Mutating a minibinder against a bacterial DM2 domain-containing protein

Target, a DM2 domain-containing protein from Bacteria: MATKKKTAGRKKSAKKTAKRPAARKKAAKKATKKSSGKKRAPNPAFMRPLQPSAKLAAVIGNSPMPRTQVISKLWAYIKRNGLQDAKNRRAINADEKLRPLFNNRSQVTMFDLAKIANQNLS

Starting binder: MEEEEEIWDEEDIEDILEFTRDWLRAMAEEVYEEFKRNPSEETKERVERFYERMEEFFEYAKEEVEEMLEEQEEQ

Structure prediction before any mutation:
């Protein structure tokens, strides 16, 4: 069933525009040349490391980290474990680690997950 | 060795940005609920300050995600 086109999918269909100066997104002088310190954090209030609760730490680790990193680690975990619902990608299914964090619900929405994560960071 | 398990494609980027937006809405909701529960100049200012910071946070998160995608692509 080759209709999945994964063969060309991620890389390329690429072979046609994705890249080389696909020109559409890096063509310009977007002064986007990563000038130095491109990754600065202009909002220190949002960059303050936060401590995950025990329930959240079981998923993303104990280390204090900023919200952007929490988002990244949570999403990596969800993707790695296939927890997005097949019929609704905005619904997240709980596995054994997420169940306690979800207060024993088996599924929450992305919005609910965001609320939960926010409430489990201090 | 290549650890391709953390490769994000454009669909993943869209999902992450939407989740980030949802996170900001959840935070805004929490701030609004505190204001509704205890209306005061202080809680009102927290709402206003948070709203200003939402835009900065979303832009920062968006840059970070785009940077990760570019690094994976250019290796």
């Amino acid at each position: 069933m080759a209709t999945k086109k994964k063969t060309a999918g991620r890389k390329k269909s690429a072979k046609k525009t994705a890249k080389r100066p696909a020109a559409r997104k890096k063509a310009a002088k977007k002064a986007t040349k990563k000038s130095s310190g491109k990754k600065r954090a202009p909002n220190p209030a949002f960059m303050r490391p936060l401590q995950p609760s025990a329930k959240l730490a079981a998923v993303i680790g104990n280390s204090p980290m900023p919200r952007t990193q929490v988002i990244s680690k949570l999403w990596a975990y969800i993707k790695r474990n296939g927890l997005q619902d097949a019929k609704n990608r905005r619904a997240i299914n709980a596995d054994e680690k997420l169940r306690p964090l979800f207060n024993n619900r088996s599924q929450v929405t992305m919005f609910d997950l965001a609320k939960i994560a926010n409430q489990n960071l201090s | 060795m290549e650890e391709e398990e953390e490769i994000w494609d454009e669909e993943d980027i869209e999902d992450i940005l939407e989740f980030t937006r949802d996170w900001l809405r959840a935070m805004a909701e929490e701030v609004y609920e505190e204001f509704k529960r205890n209306p005061s100049e202080e809680t009102k200012e927290r709402v206003e300050r948070f709203y200003e910071r939402m835009e900065e946070f979303f832009e920062y998160a968006k840059e970070e995600v785009e940077e990760m995608l570019e690094e994976q692509e250019e290796q």

All structures and outcomes described here were predicted by a structural model, and none was measured.

1. The first design changed the binder's D to R at position 15, I to F at 16 and E to W at 18. Its predicted affinity was far lower than that of the starting binder, which remained the working design. D15 and E18 had formed salt bridges with target R89 and R90, and I16 had rested on target W75. The variant could not be placed reliably, but removing acids and adding a positive charge near those arginines plausibly hurt.

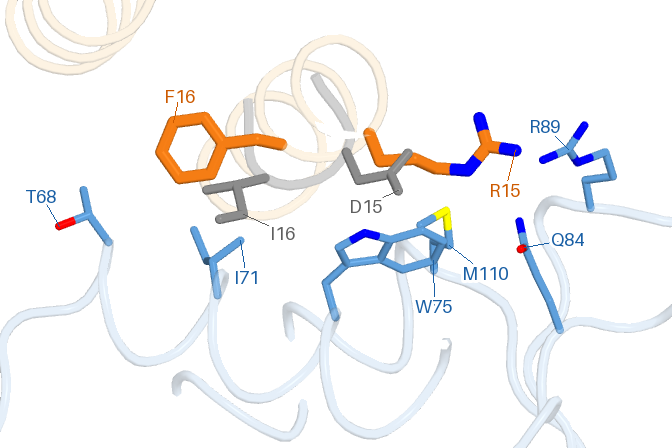
Binder D to R at 15 and I to F at 16, with old side chains gray, new ones orange, and target residues, including W75, Q84 and R89, blue. Dashes in these pictures mark polar contacts in a single prediction; only those that persist from model to model count as bonds in the text.

2. Changing W to F at position 23, M to Q at 27 and R to F at 53 produced weaker predicted binding and was not kept. The smaller F23 no longer reached target V70 or L121. Q27 traded nonpolar contact with target F46 and R67 for a hydrogen bond to R67. F53 met target A45 as well as F46, but the binder shifted and its F50 left F46. Poorer cover of that ring may have contributed.

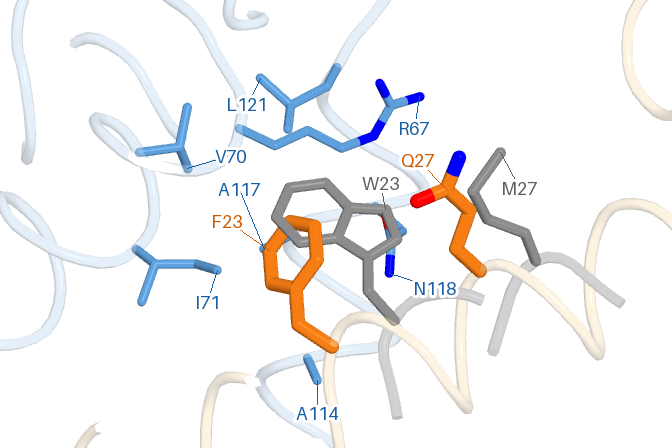
Binder W to F at 23 and M to Q at 27, with target R67, I71, A114 and N118.

3. The design with I to L at position 7, F to H at 19 and E to Q at 64, set against the working design, was a far weaker binder in the model and was dropped. F19 had filled a hydrophobic pocket of target I71, L74, W75, M110, L113 and A114. E64 had hydrogen-bonded to target T68, while I7 had no lasting partner. No dependable complex emerged, though a polar histidine probably suited that pocket poorly.

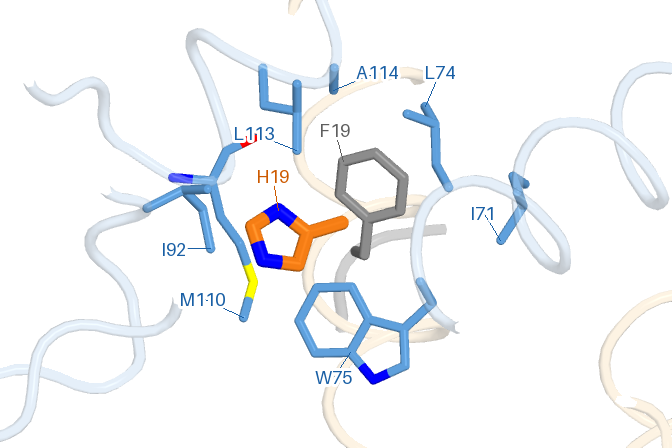
Binder F to H at 19, overlaid on the earlier pose, with target I71, L74, W75 and L113.

4. Together, D to E at position 15, I to V at 16 and E to G at 29 pushed predicted binding downward, so the starting binder stayed. D15 had engaged target W75, Q84 and R89, I16 had touched W75, and E29 had paired with target K115. The new contacts were too uncertain to read. Valine may have covered W75 less well, and glycine may have loosened the binder's first helix.

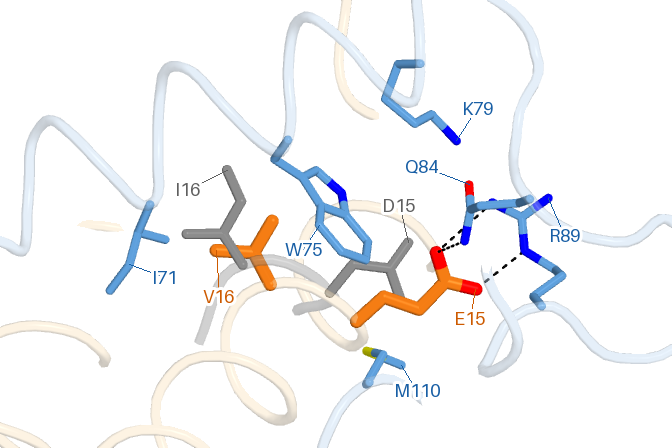
Binder D to E at 15 and I to V at 16, with target W75, Q84 and R89.

5. Once M to Q at position 1, D to N at 15 and D to L at 22 were made, the binder was predicted to grip more tightly, and this became the working design. Position 1 stayed free. N15 kept target W75 and the hydrogen bond to Q84 but gave up the R89 salt bridge. L22 reached target M110 as well as F111, while the binder shifted and its F19 left W75. Leucine likely suited the nonpolar M110 and F111 better than an acid had, though it was not tested alone.

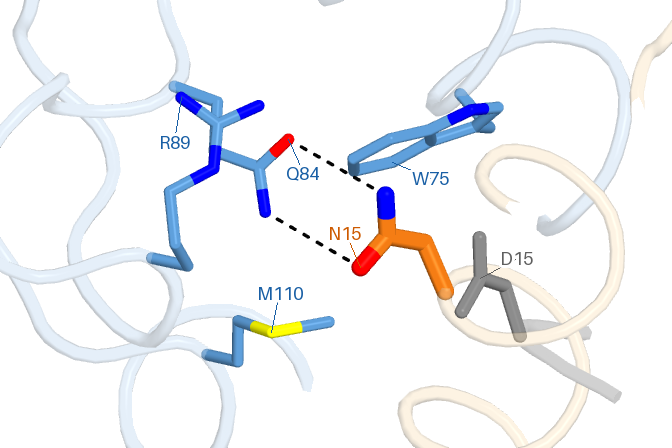
Binder D to N at 15, with target W75, Q84, R89 and M110.

6. With A to V at position 26, F to H at 50 and E to Q at 59, computed affinity seemed about the same, and the working design stood. V26 added target A114 and N118 to alanine's contacts with F111 and K115. H50 still lay against target F46, and position 59 stayed outside the interface. Either the added contacts mattered little or another mutation offset them.

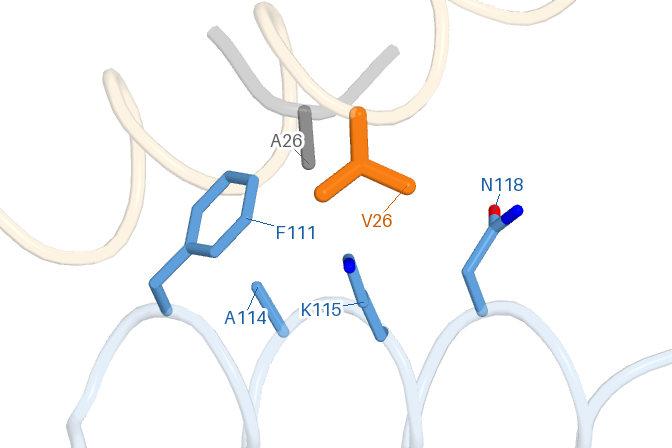
Binder A to V at 26, with target F111, A114, K115 and N118.

7. What F to Q at position 19, E to K at 56 and Y to H at 60 produced was much weaker predicted binding, and none was retained. Q19 held only target M110, losing I71, L74, L113 and A114. H60 lost target P42 and M47, and position 56 lost a faint touch on target N43. The binder shifted, breaking its N15 hydrogen bond to target Q84. As in design 3, a polar residue at 19 was a likely cause, here confounded with the loss of Y60.

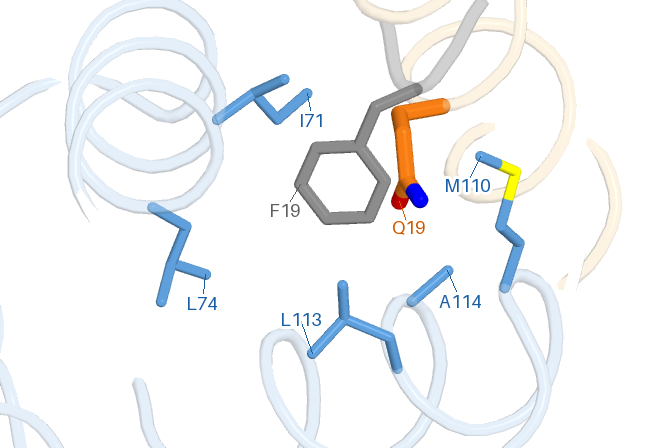
Binder F to Q at 19, with target I71, L74, M110, L113 and A114.

8. The design with E to V at position 6, W to L at 23 and A to V at 26 was modelled as a stronger binder than the working design and replaced it. In the binder's opening loop, V6 settled on target A76, K79 and R80, where E6 had made no lasting contact, and binder W8 gained K79. L23 kept only target I71, A114 and N118, without tryptophan's hydrogen bond, while V26 again reached A114 and N118. Since V26 had brought no net gain in design 6, the loop contact or the pairing of L23 with V26 may have mattered.

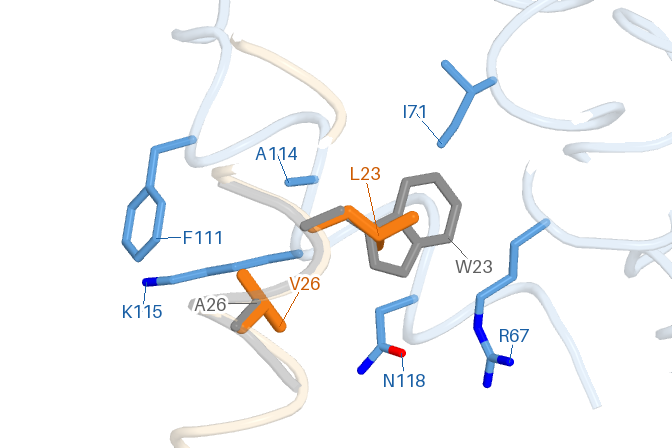
Binder W to L at 23 and A to V at 26, the old binder overlaid on the new pose, with target I71, F111, A114 and N118.

9. Changing D to W at position 12, L to D at 22 and Y to T at 60 pushed computed binding down, and the design was set aside. W12 spread over target W75, I78, K79 and Q84 but sacrificed the K79 salt bridge. D22 exchanged target M110 for a salt bridge to R90. T60 lost tyrosine's whole footprint on target R40, A41, P42, M47 and T68, and the binder shifted. The new contacts apparently could not repay those losses.

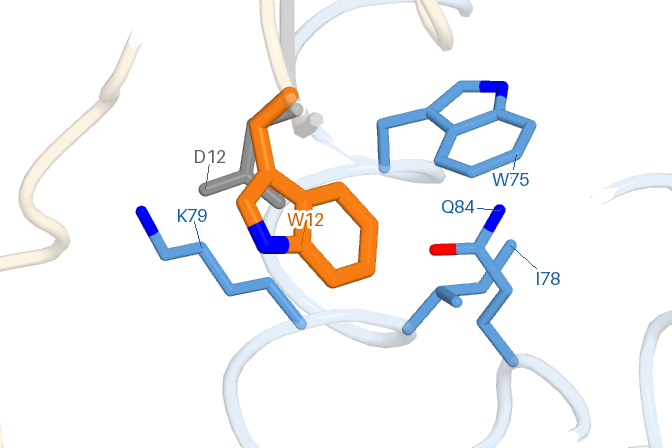
Binder D to W at 12, the old binder overlaid on the new pose, with target W75, I78, K79 and Q84.

10. Once L to A at position 22, E to D at 56 and E to L at 64 were made, the binder was expected to hold more loosely than the working design, which stayed. A22 retained target F111 but not M110, although binder E18 and F19 picked that residue up. Neither D56 nor L64 engaged the target, and binder V6 slipped off target A76 and R80. Alanine was probably too short to stand in for leucine.

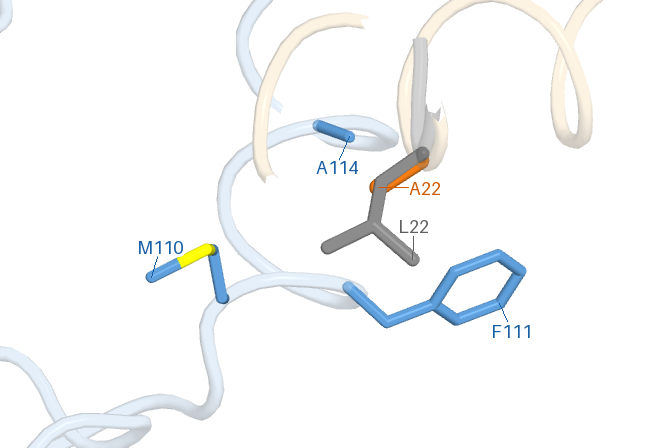
Binder L to A at 22, the old binder overlaid on the new pose, with target M110, F111 and A114.

11. With E to M at position 18, E to K at 56 and F to L at 57, predicted affinity was lower, and the design was dropped. M18 lost the salt bridge to target R90, and K56 only grazed target P42. L57 kept target F46 but no longer reached M47 or T68, and binder F50 also left F46. The missing charge pair and the smaller side chain at 57 could both have contributed.

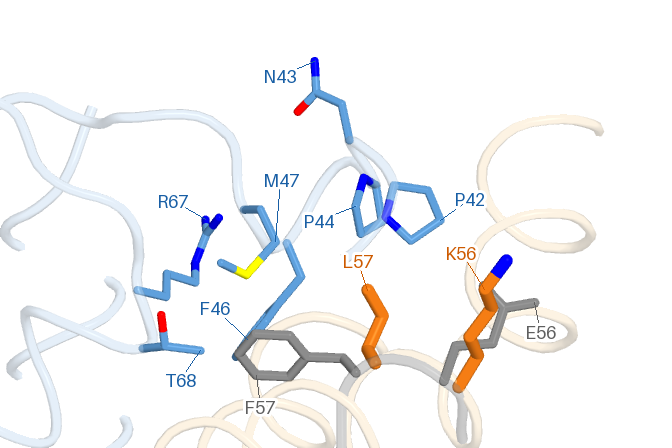
Binder F to L at 57 and E to K at 56, with target P42, F46, M47 and T68.

12. Mutating D to E at position 12, F to Y at 57 and E to D at 67 produced far weaker modelled binding and was not carried forward. D12 had paired with target K79, F57 had nestled among target F46, M47 and T68, and E67 had been free. With no trustworthy placement of the variant, contacts could not explain so large a loss from such conservative mutations. One possibility was that the tyrosine hydroxyl found neither room nor a partner.

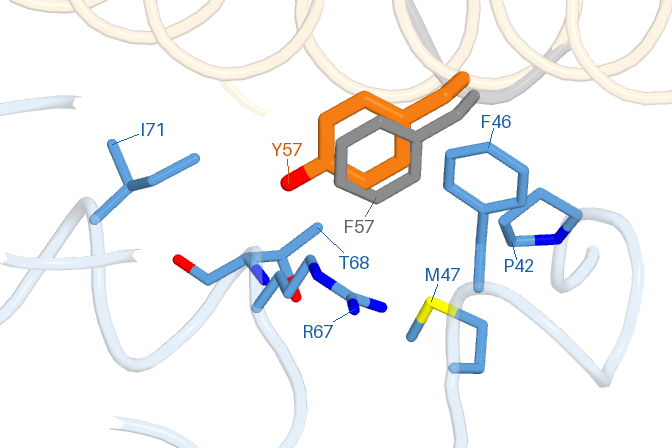
Binder F to Y at 57, overlaid on the earlier pose, with target F46, M47 and T68.

13. The design with N to M at position 15, L to V at 22 and V to A at 26, set against the working design, was a weaker predicted binder and was discarded. M15 kept target W75 and M110 but lost the Q84 hydrogen bond. V22 traded target M110 for A114, and A26 held only target K115. The binder's loop also lost contact with target K79 and R80. Thinner coverage around target M110 and F111 may have compounded the lost hydrogen bond.

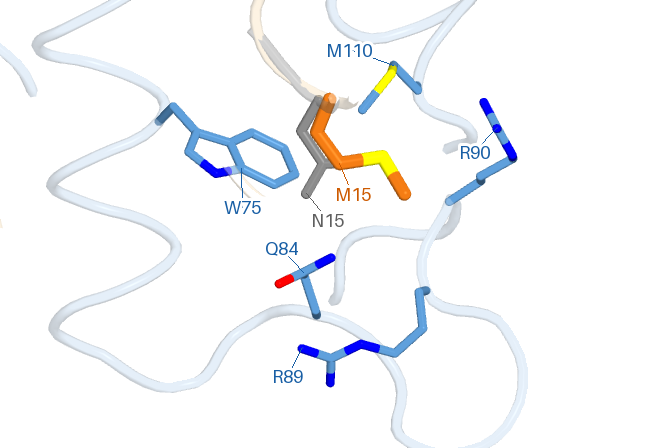
Binder N to M at 15, the old binder overlaid on the new pose, with target W75, Q84 and M110.

14. Together, D to S at position 9, M to S at 54 and E to L at 64 pushed predicted binding upward, giving a new working design. S9 only brushed target K79, as D9 had, while S54 sat against target F46, which methionine had merely grazed. L64 met target T68 where E64 had been unengaged, and binder E63 gained a salt bridge to target R40. The second helix may have seated more closely. L64 had made no contact in design 10, so its fit seemed to depend on other residues, perhaps the small S54.

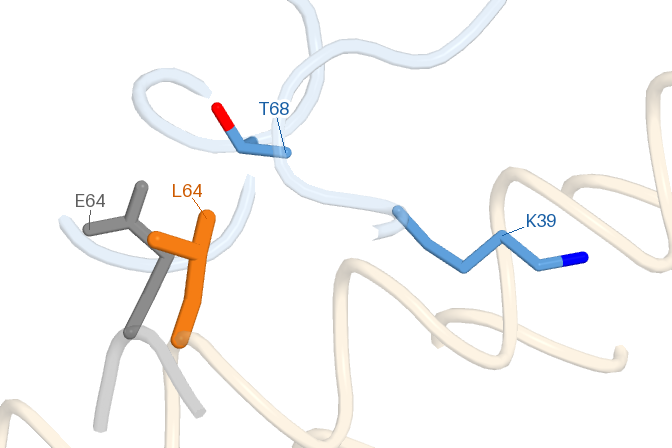
Binder E to L at 64, with target K39 and T68.

15. Once E to M at position 29, L to Y at 69 and E to R at 70 were made, the binder was predicted to grip about as tightly as the working design, which was retained. M29 leaned on target F111, which E29 had hardly reached, but binder E63 lost its salt bridge to target R40. Positions 69 and 70 remained off the interface. The gain and loss may have cancelled, or both were minor.

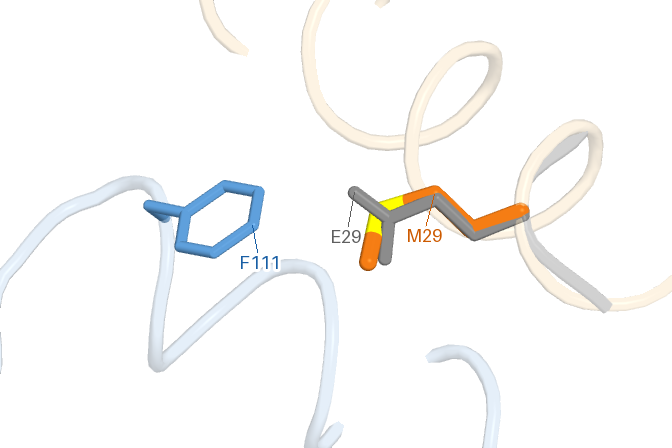
Binder E to M at 29, the old binder overlaid on the new pose, with target F111.

16. With F to H at position 50, R to G at 53 and E to S at 56, computed affinity was lower, and the working design stood. H50 still met target F46, and S56 stayed marginal near target P42. R53 had lain across target N43 and F46, whereas G53 scarcely reached F46, and binder E63 lost target R40. Because H50 had appeared without net loss in design 6, glycine was the likelier cause, removing a side chain and perhaps destabilizing the helix.

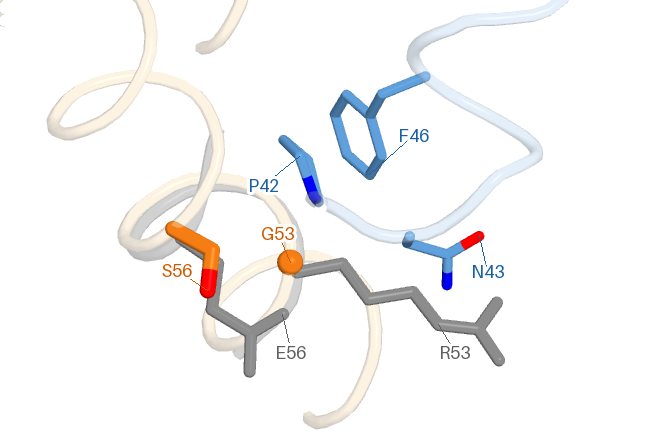
Binder R to G at 53 and E to S at 56, with target P42, N43 and F46.

17. Changing E to P at position 48, Y to N at 60 and E to N at 67 drove predicted binding sharply downward and was not kept. N60 retained target P42 but lost R40, M47 and T68. N67 lost a salt bridge to target R40, and binder F57 left M47. Position 48 made no contact before or after, but proline could have distorted the second helix, so the loss could not be assigned to position 60 alone.

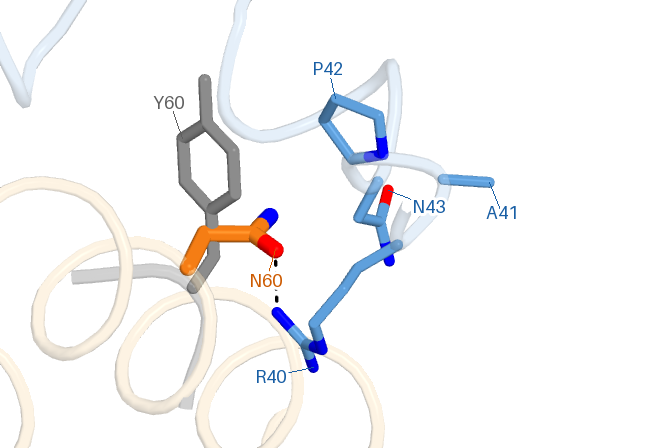
Binder Y to N at 60, the old binder overlaid on the new pose, with target R40, A41, P42 and N43.

The best binder overall was design 14, which also carried the mutations of designs 5 and 8. It had a confidently modelled interface and was predicted to bind far better than the start.

Final binder: QEEEEVIWSEEDIENILEFTRLLLRVMAEEVYEEFKRNPSEETKERVERFYERSEEFFEYAKELVEEMLEEQEEQ

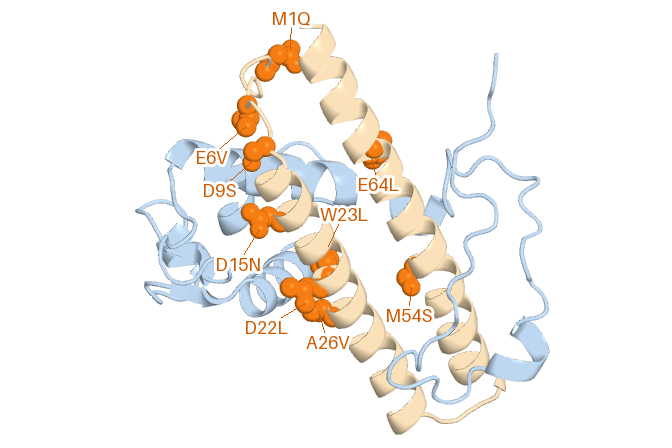
The final complex, with the target pale blue, the binder pale orange and side chains that differ from the start as orange spheres.

Against this target, the predictions favored a hydrophobic face spanning both binder helices, although mutations always came in groups and each position's role remained an inference. On the first helix, they favored phenylalanine at 19 in the pocket around target I71, L74 and L113, with isoleucine at 16 on W75. Medium aliphatic side chains suited the adjoining surface: leucine at 22 on target M110 and F111, and leucine at 23 with valine at 26 around A114. On the second helix, they favored binder F57 and Y60 over target P42, F46, M47 and T68, supported by a long side chain at 53, a small one at 54 and leucine at 64.

At the rim, the predictions favored nonpolar binder V6 and W8 on target A76 and K79, a hydrogen-bonding asparagine at 15 for target Q84, and acids at 12, 18 and 67 facing target K79, R90 and R40. They disfavored designs with a polar residue at 19, leucine or tyrosine at 57, smaller side chains at 22 or 60, a positive charge at 15, or glycine or proline within the helices.